# Mutating a Minibinder Against a WXG100 Protein

The target was a WXG100 family type VII secretion target from Eubacteriales.

Target sequence: MGNKFDFETANDLCELLKTASETMESENQKIQNNFIALHETFKDKAYDEFQSDFNAADRTMSKIIADLREIHKALSDYKTRLMDAI

Starting minibinder: MSKAEKYIEEIFKQFEKLKEITKKSGGESDELEELFDELERIYENAQEDLKIYNKTVERLEKYAGEDEDEEQ

Modelled complex:
């Protein structure tokens, strides 16, 4: 019995979105931790510029991750509704 | 290539596959097309945001690089 919506391909995309968001979050956390540790040992005139760039990097990556999670949820919800209506 | 860039590229490839299969099978719906449009926008924004992110991380690495002269 064939479905018009390809659940297998949608499931693969959902898994990729989940894996990507989780991996990118983990990598961003490692980067943040490294910079925090270095920042504490580091005293120069660029301290404020470092903090500004640190916050911007975190915000930018966090936005990408949040967008991937939003699409993951929207696609997952759509898929579930189709399964429930069948 | 960073892991983030590889994931964004793979997401787009899988997204294109889903679109093509959906079109061939006639499985479109208005809601699904809205999701496809949203994912396409997010992919384009993510590519741009990754460029900004990478440049910012490079600056952070220069600040934290220790004993490297960063001329500009």
């Amino acid at each position: 019995m064939g479905n018009k919506f390809d659940f297998e391909t949608a499931n693969d995309l959902c898994e990729l979105l989940k894996t990507a968001s989780e991996t990118m979050e983990s990598e961003n956390q490692k980067i943040q931790n490294n910079f925090i540790a270095l920042h504490e040992t580091f005293k120069d005139k660029a301290y404020d510029e470092f903090q500004s760039d640190f916050n911007a990097a975190d915000r930018t990556m966090s936005k990408i991750i949040a967008d991937l999670r939003e699409i993951h949820k929207a696609l997952s919800d759509y898929k579930t509704r189709l399964m429930d209506a069948i | 290539m960073s892991k983030a860039e590889k994931y964004i590229e793979e997401i787009f490839k899988q997204f294109e596959k889903l679109k093509e299969i959906t079109k061939k099978s006639g499985g479109e719906s208005d809601e699904l097309e809205e999701l496809f449009d949203e994912l396409e926008r997010i992919y384009e924004n993510a590519q741009e945001d990754l460029k900004i992110y990478n440049k910012t991380v490079e600056r952070l690495e220069k600040y934290a690089g220790e004993d490297e002269d960063e001329e500009q």

All structures and binding outcomes here were predicted from modeled interfaces, and none was measured.

## Step 1: K3Y, Y53D, L60A and Y63P

In the starting binder, K3 formed a salt bridge with target E27, and Y53 touched target A57 and M61. Binder L60 and Y63 together covered the target's aromatic F35, F42, F50 and F54. With K3Y, Y53D, L60A and Y63P, predicted binding came out far weaker than for the starting design, which remained the current lead.

The salt bridge disappeared, A60 reached only target F50, and P63 made no lasting contact. Uncovering the aromatic patch probably hurt, and proline may have disturbed helix 2, although neither effect was isolated.

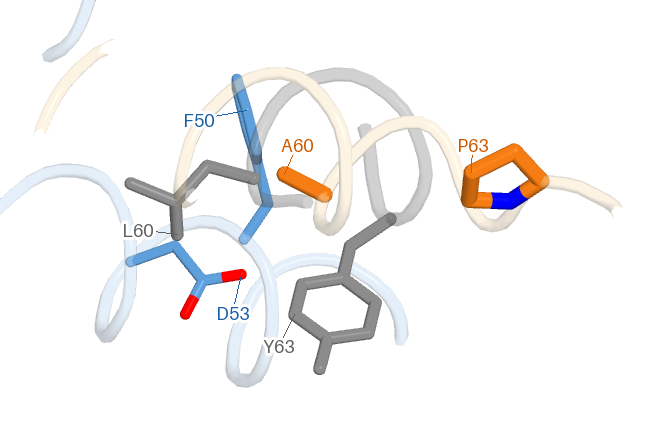
L60A and Y63P near target F50 and D53, with the old binder laid onto the new pose (old side chains gray, new ones orange, target residues blue). Dashes in these pictures mark polar contacts in a single prediction; the discussion ignores those that don't recur across predictions.

## Step 2: K3R, A46I, L50R and Y53W

Binder K3 and Y53 were mutated again, alongside L50, which rested on target I64, and A46, which grazed it. The verdict on this variant was a prediction of much poorer binding.

It could not be placed reliably on the target. Forcing a charged arginine and extra bulk against a nonpolar surface was one possible cause.

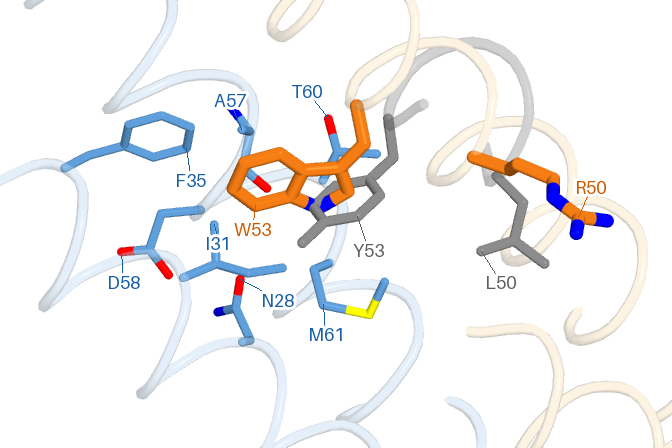
Y53W and L50R, laid onto the earlier design's pose near target I31, A57 and M61.

## Step 3: L39F

Binder L39, in helix 2, lay against target I71. L39F, compared with the current lead, was predicted to preserve affinity.

The ring kept that contact and reached target L13 and L17, while a few contacts elsewhere lapsed. The site apparently had room for a larger hydrophobic group without rewarding it, and leucine stayed.

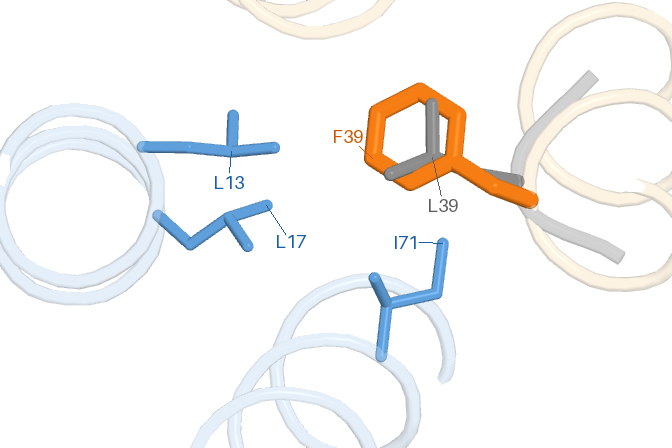
L39F beside target L13, L17 and I71.

## Step 4: I11V, F15L, L18Y and R59E

In helix 1, binder I11 touched target L16, L17 and L68, F15 brushed target L13, and L18 met target T9 and A10. In helix 2, R59 paired with target D53. With all four mutated, computed binding came out far weaker.

No dependable pose emerged. Plausibly, the glutamate repelled target D53 while the size changes spoiled the fit of helix 1.

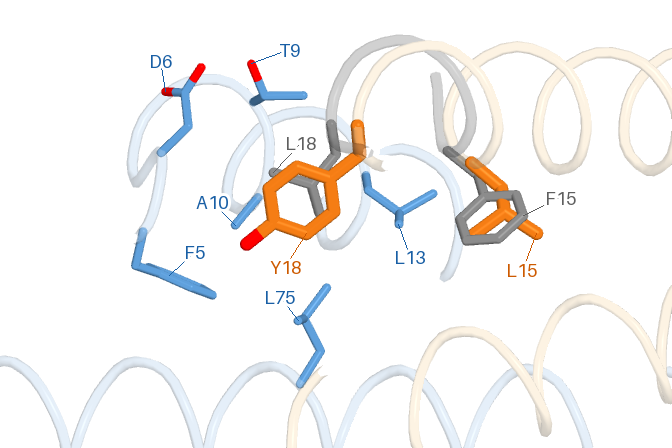
L18Y and F15L near target F5, T9, A10 and L13.

## Step 5: K17R and L35R

Binder K17 leaned on target T9, and L35 sat against target A74 and L75. For this variant, the prediction was much worse binding.

R17 found no stable partner, and R35 shifted onto target Y78, close to the positive target R81. Trading nonpolar packing for charge repulsion was a likely cause, though K17R may have contributed.

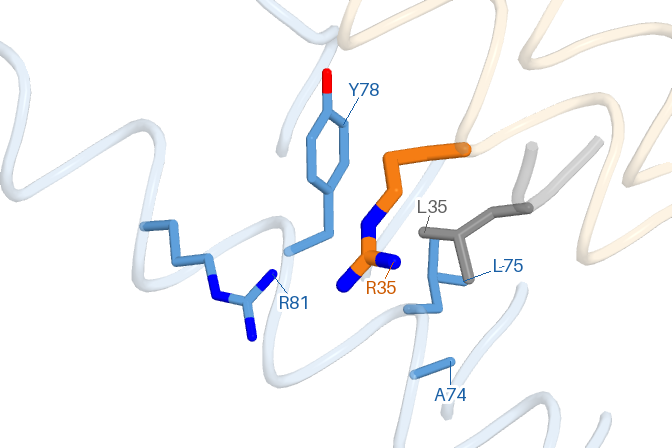
L35R near target A74, L75, Y78 and R81.

## Step 6: E10N and D49V

Binder E10 touched target L16, while D49 contacted target T60 and I64 and formed a salt bridge with target K63. The two mutations were predicted to reduce affinity sharply.

Both new residues kept the packing, but that bridge vanished, as did the one from binder K3 to target E27. Helix 1 also shed some hydrophobic contacts while others formed, so the size of the drop was not clearly explained.

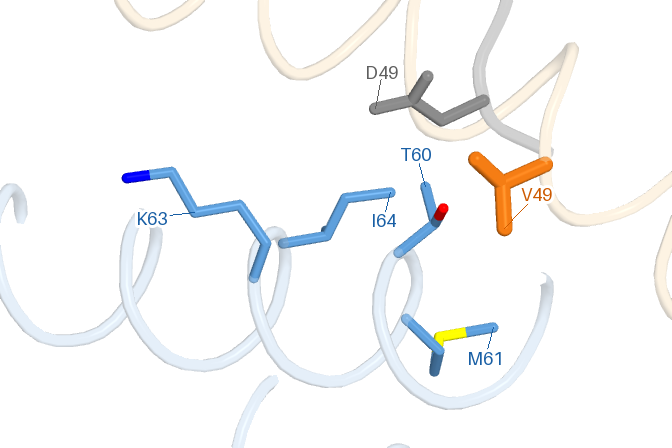
D49V beside target T60, K63 and I64.

## Step 7: A64Y

Binder A64, late in helix 2, touched target L38. With A64Y, modeled binding came out about equal to that of the current lead.

The tyrosine also reached target F42, but extra contact at this edge of the interface seemed to be worth little. The mutation was not kept.

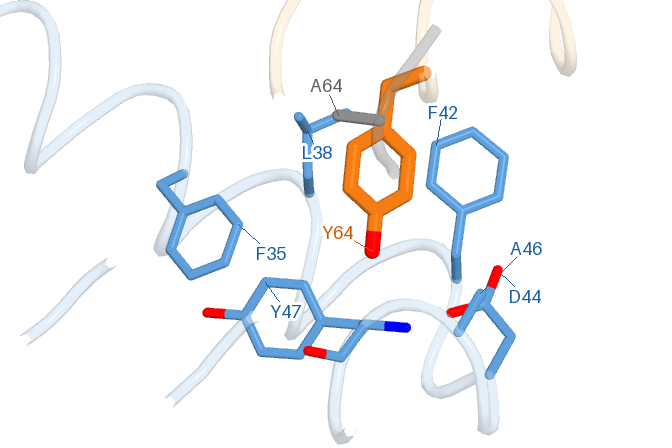
A64Y near target L38 and F42.

## Step 8: E31W

Binder E31, early in helix 2, lay against target Y78 and paired with target R81. The E31W variant was expected to bind less well.

Tryptophan still touched target Y78 but could not form the salt bridge, and binder S29 lost its hydrogen bond to that tyrosine. Complementary charge therefore appeared more useful here than a large ring.

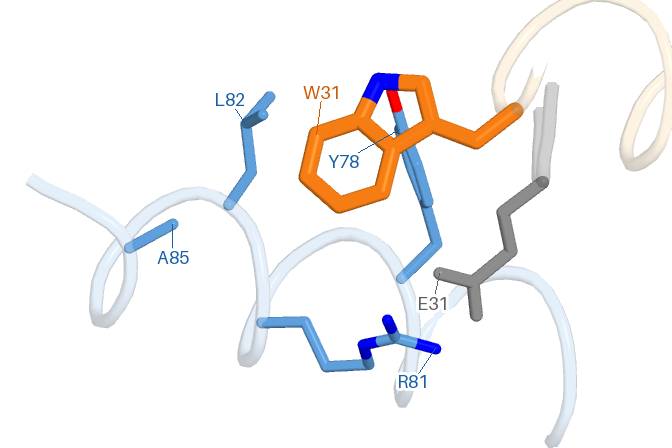
E31W beside target Y78 and R81.

## Step 9: I52Y and Y53L

Binder I52 only skimmed target T60, whereas Y53 rested on target A57 and M61. I52Y and Y53L, compared with the current lead, were predicted to lower affinity greatly.

Y52 made no consistent contact, while L53 kept the old partners and added target T60 and I64. These local contacts did not explain the loss, a reminder that touching more residues need not mean fitting better.

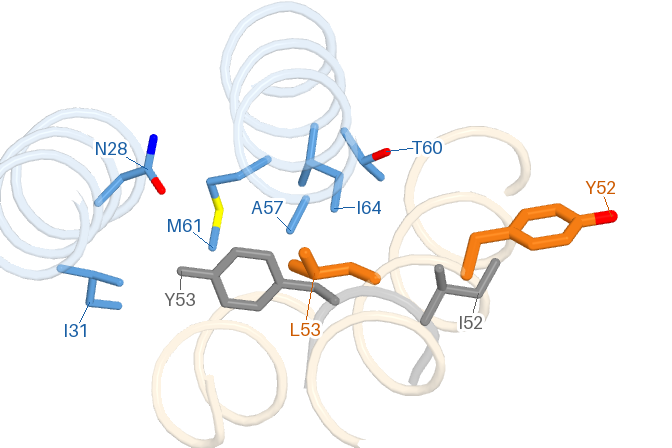
Y53L and I52Y near target A57, T60, M61 and I64.

## Step 10: G27W, E31M, D49Y and L60V

G27, in the binder's loop, grazed target K4. Binder E31 and D49 paired with target R81 and K63, respectively, and L60 sat in the aromatic patch. With these four mutations, predicted binding came out far weaker.

The binding arrangement was too uncertain to interpret. Removing the bridging acids, shrinking residue 60 or crowding the loop could each have mattered.

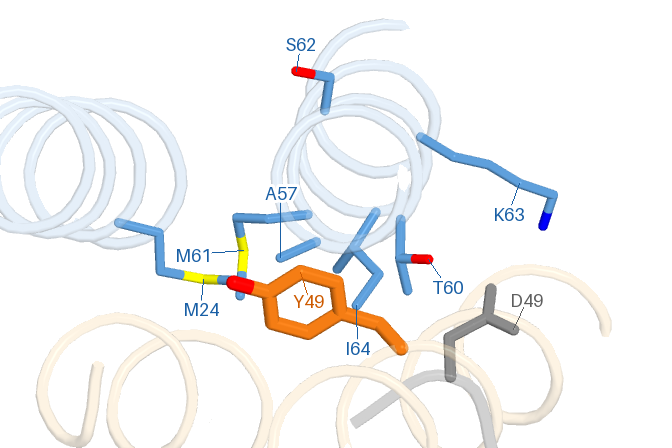
D49Y, laid onto the earlier design's pose near target T60, K63 and I64.

## Step 11: E38V and R59Q

Binder E38 touched target I71 but lay near the like charge of target E70, and R59 bridged to target D53. In the prediction, this variant bound about as well as the current lead, which was retained.

V38 kept the packing without the repulsion, while Q59 lost hold of the target. A gain and a loss may have canceled, or both may have been small.

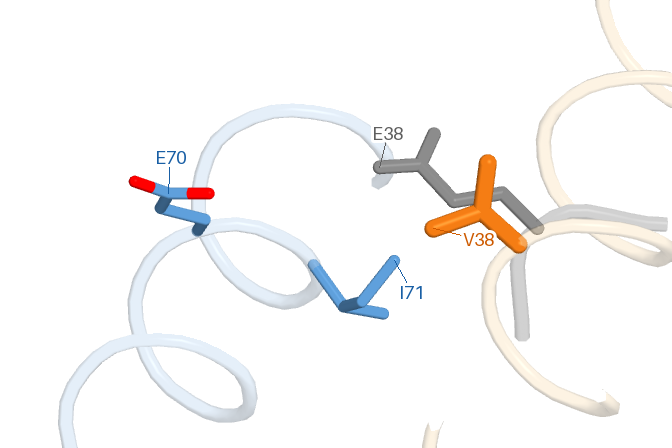
E38V beside target E70 and I71.

## Step 12: N45A and A46M

Midway along helix 2, binder N45 and A46 made glancing contact with target K63 and I64, respectively. N45A and A46M were predicted to leave affinity about unchanged and were not adopted.

M46 reached target D67 and L68, but binder I8 and I11 lost contact with that leucine. The methionine seemed to replace existing packing rather than add to it.

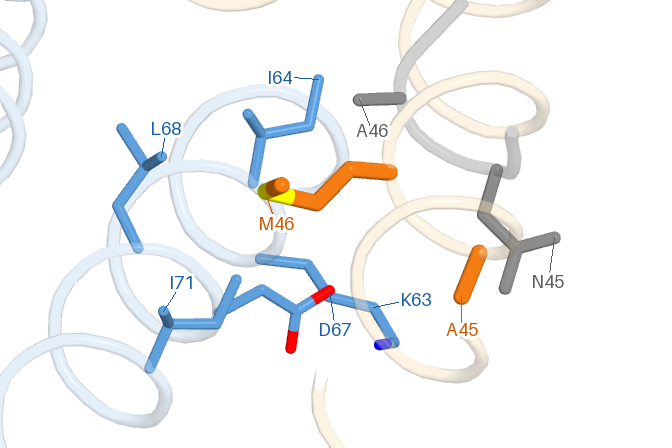
A46M and N45A near target K63, I64, D67 and L68.

## Step 13: E38K and L60F

Binder E38 still faced the acidic target E70, and L60 touched target F35, F50, D53 and F54. With E38K and L60F, predicted binding came out stronger, and the variant became the current lead.

K38 formed a salt bridge with target E70 while still touching target I71. F60 settled against target N34, F35, L38 and F54. Turning repulsion into attraction and filling the aromatic patch with a ring were both plausible benefits, but neither was tested alone. The gain came although binder D49 lost its bridge to target K63.

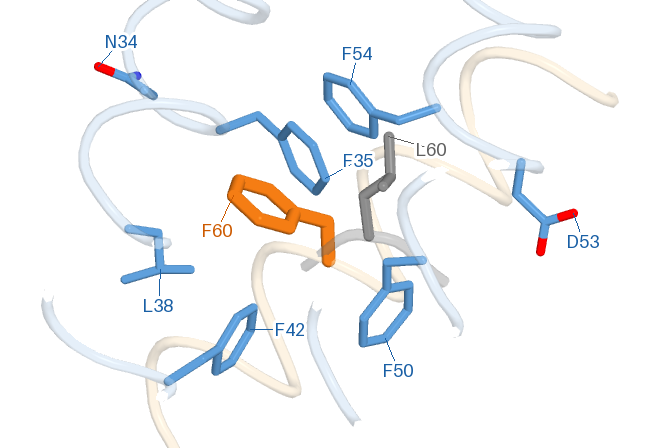
L60F among target N34, F35, L38 and F54.

## Step 14: K3S and I8T

In the new lead, binder K3 paired with target E27, and I8 touched target L68. The K3S and I8T variant was computed to bind worse and was set aside.

S3 offered a hydrogen bond in place of the salt bridge, and T8 had no persistent contact. Both the lost charge and the smaller, more polar residue at a hydrophobic site could have been responsible.

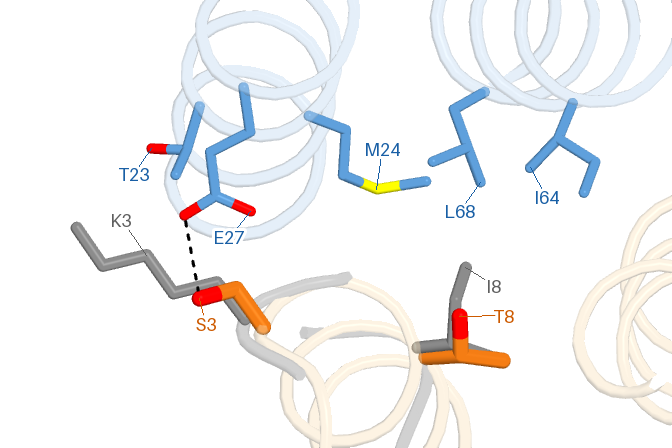
K3S and I8T near target M24, E27 and L68.

## Step 15: G27A

Binder G27, between the helices, scarcely reached target K4 and Y78. G27A, compared with the current lead, was predicted to enhance affinity and was carried forward.

Alanine nestled against target K4 and F5. As the only mutation, it earned the credit, probably because its methyl group filled a small gap or made the loop less flexible.

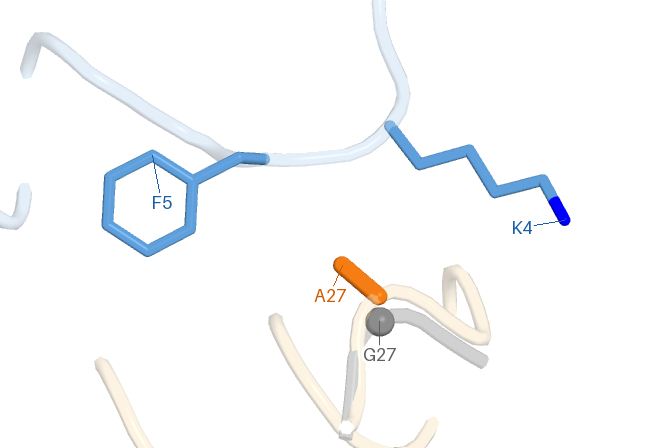
G27A beside target K4 and F5.

## Step 16: A4P, Y7E, L35I and E44Y

Binder A4 touched target M24, Y7 spanned target L16, T19, A20 and T23, and L35 met target A74 and L75. Binder E44 had no regular partner. With all four mutations, modeled binding came out stronger, making this variant the current lead.

P4 stayed on target M24, near the start of helix 1, where proline is generally tolerated. E7 touched target A20 and hydrogen-bonded to target T23, I35 added target Y78, and Y44 remained unengaged. Binder I8 and F15 gained packing as K3 lost its salt bridge, so helix 1 may have settled differently. No single mutation could be credited.

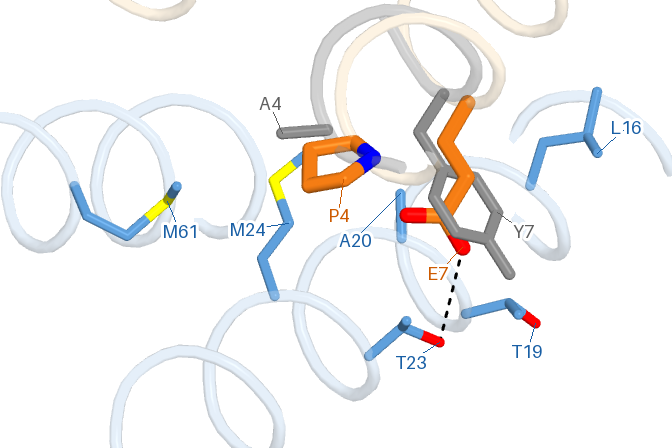
Y7E and A4P near target A20, T23 and M24.

## Step 17: I8D, Q14N, T56A and Y63W

Binder I8 touched target M24 and L68, Q14 hydrogen-bonded to the backbone of target T9, and T56 met target D53, F54 and A57. Binder Y63 lay on target L38, A46 and F50 and hydrogen-bonded to target D44. This variant was predicted to bind far worse and was discarded.

D8 and A56 hardly reached the target, N14 held only target L16, and W63 kept the packing without the hydrogen bond. Placing a charge at a hydrophobic site and shortening useful side chains probably both contributed.

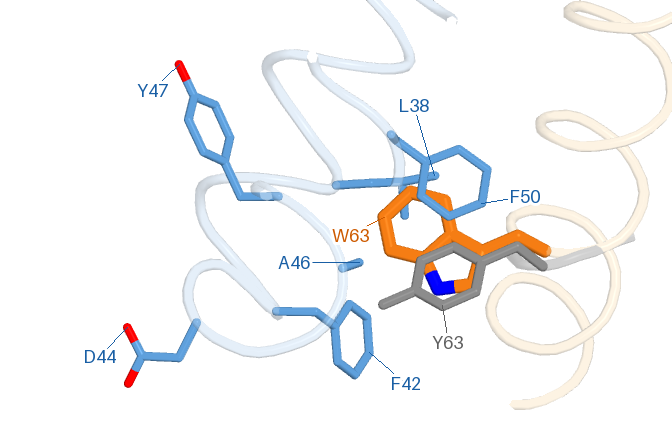
Y63W near target L38, D44, A46 and F50.

## Step 18: E7S and Y63F

Binder E7 and Y63 made hydrogen bonds to target T23 and D44, respectively. E7S and Y63F, compared with the current lead, were predicted to preserve affinity, and the lead stood.

Both bonds disappeared, but S7 still touched target A20, and F63 lay on target A46, Y47 and F50. Either the bonds mattered little, or gains such as the restored bridge from binder K3 to target E27 compensated.

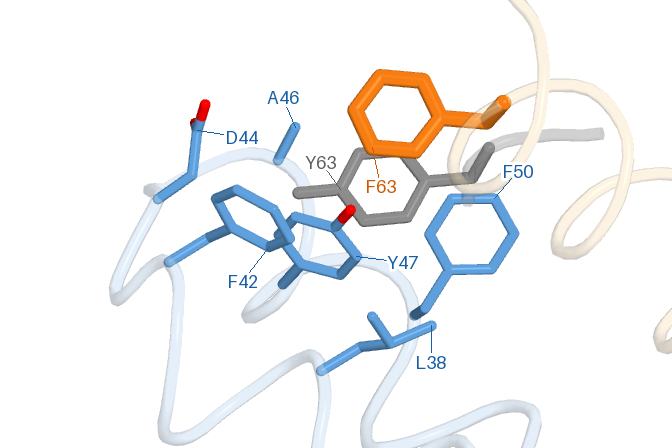
Y63F near target D44, A46, Y47 and F50.

## The resulting design

The best design came from step 16 and carried A4P, Y7E, G27A, L35I, E38K, E44Y and L60F. It was predicted to bind far better than the starting design, through a confidently modeled interface.

Final sequence: MSKPEKEIEEIFKQFEKLKEITKKSGAESDELEEIFDKLERIYYNAQEDLKIYNKTVERFEKYAGEDEDEEQ

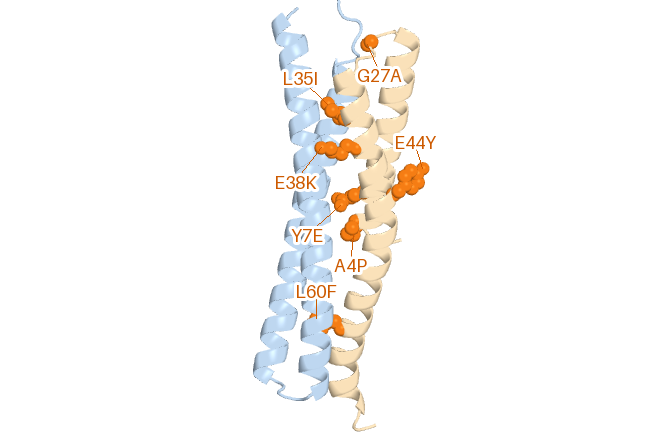
The final complex, with the target pale blue, the binder pale orange and the mutated side chains as orange spheres.

## What this target wanted from a binder

The predictions favored a continuous hydrophobic face across both helices. Binder I8, I11, F15 and L18 covered the target's stretch from T9 to M24, while I35, L39, I42, L50 and Y53 followed its stretch from A57 to Y78. Aromatic residues at binder positions 60 and 63 suited the patch around target F35, F50 and F54, with either tyrosine or phenylalanine accepted at 63. In the loop, alanine at 27 was the only gain traced to a single mutation.

Along the edges, the predictions favored complementary charges: an acid at binder position 31 facing target R81, and probably lysine at 38 facing target E70. The salt bridges from binder positions 3 and 49 appeared dispensable, and added bulk at 39, 46 or 64 brought no clear benefit.

The predictions disfavored variants with charges at binder positions 8, 35 or 50, small residues at 60, proline at 63, or replacements for Y53. Each of those changes came with other mutations, so they were grounds for caution rather than individually established causes.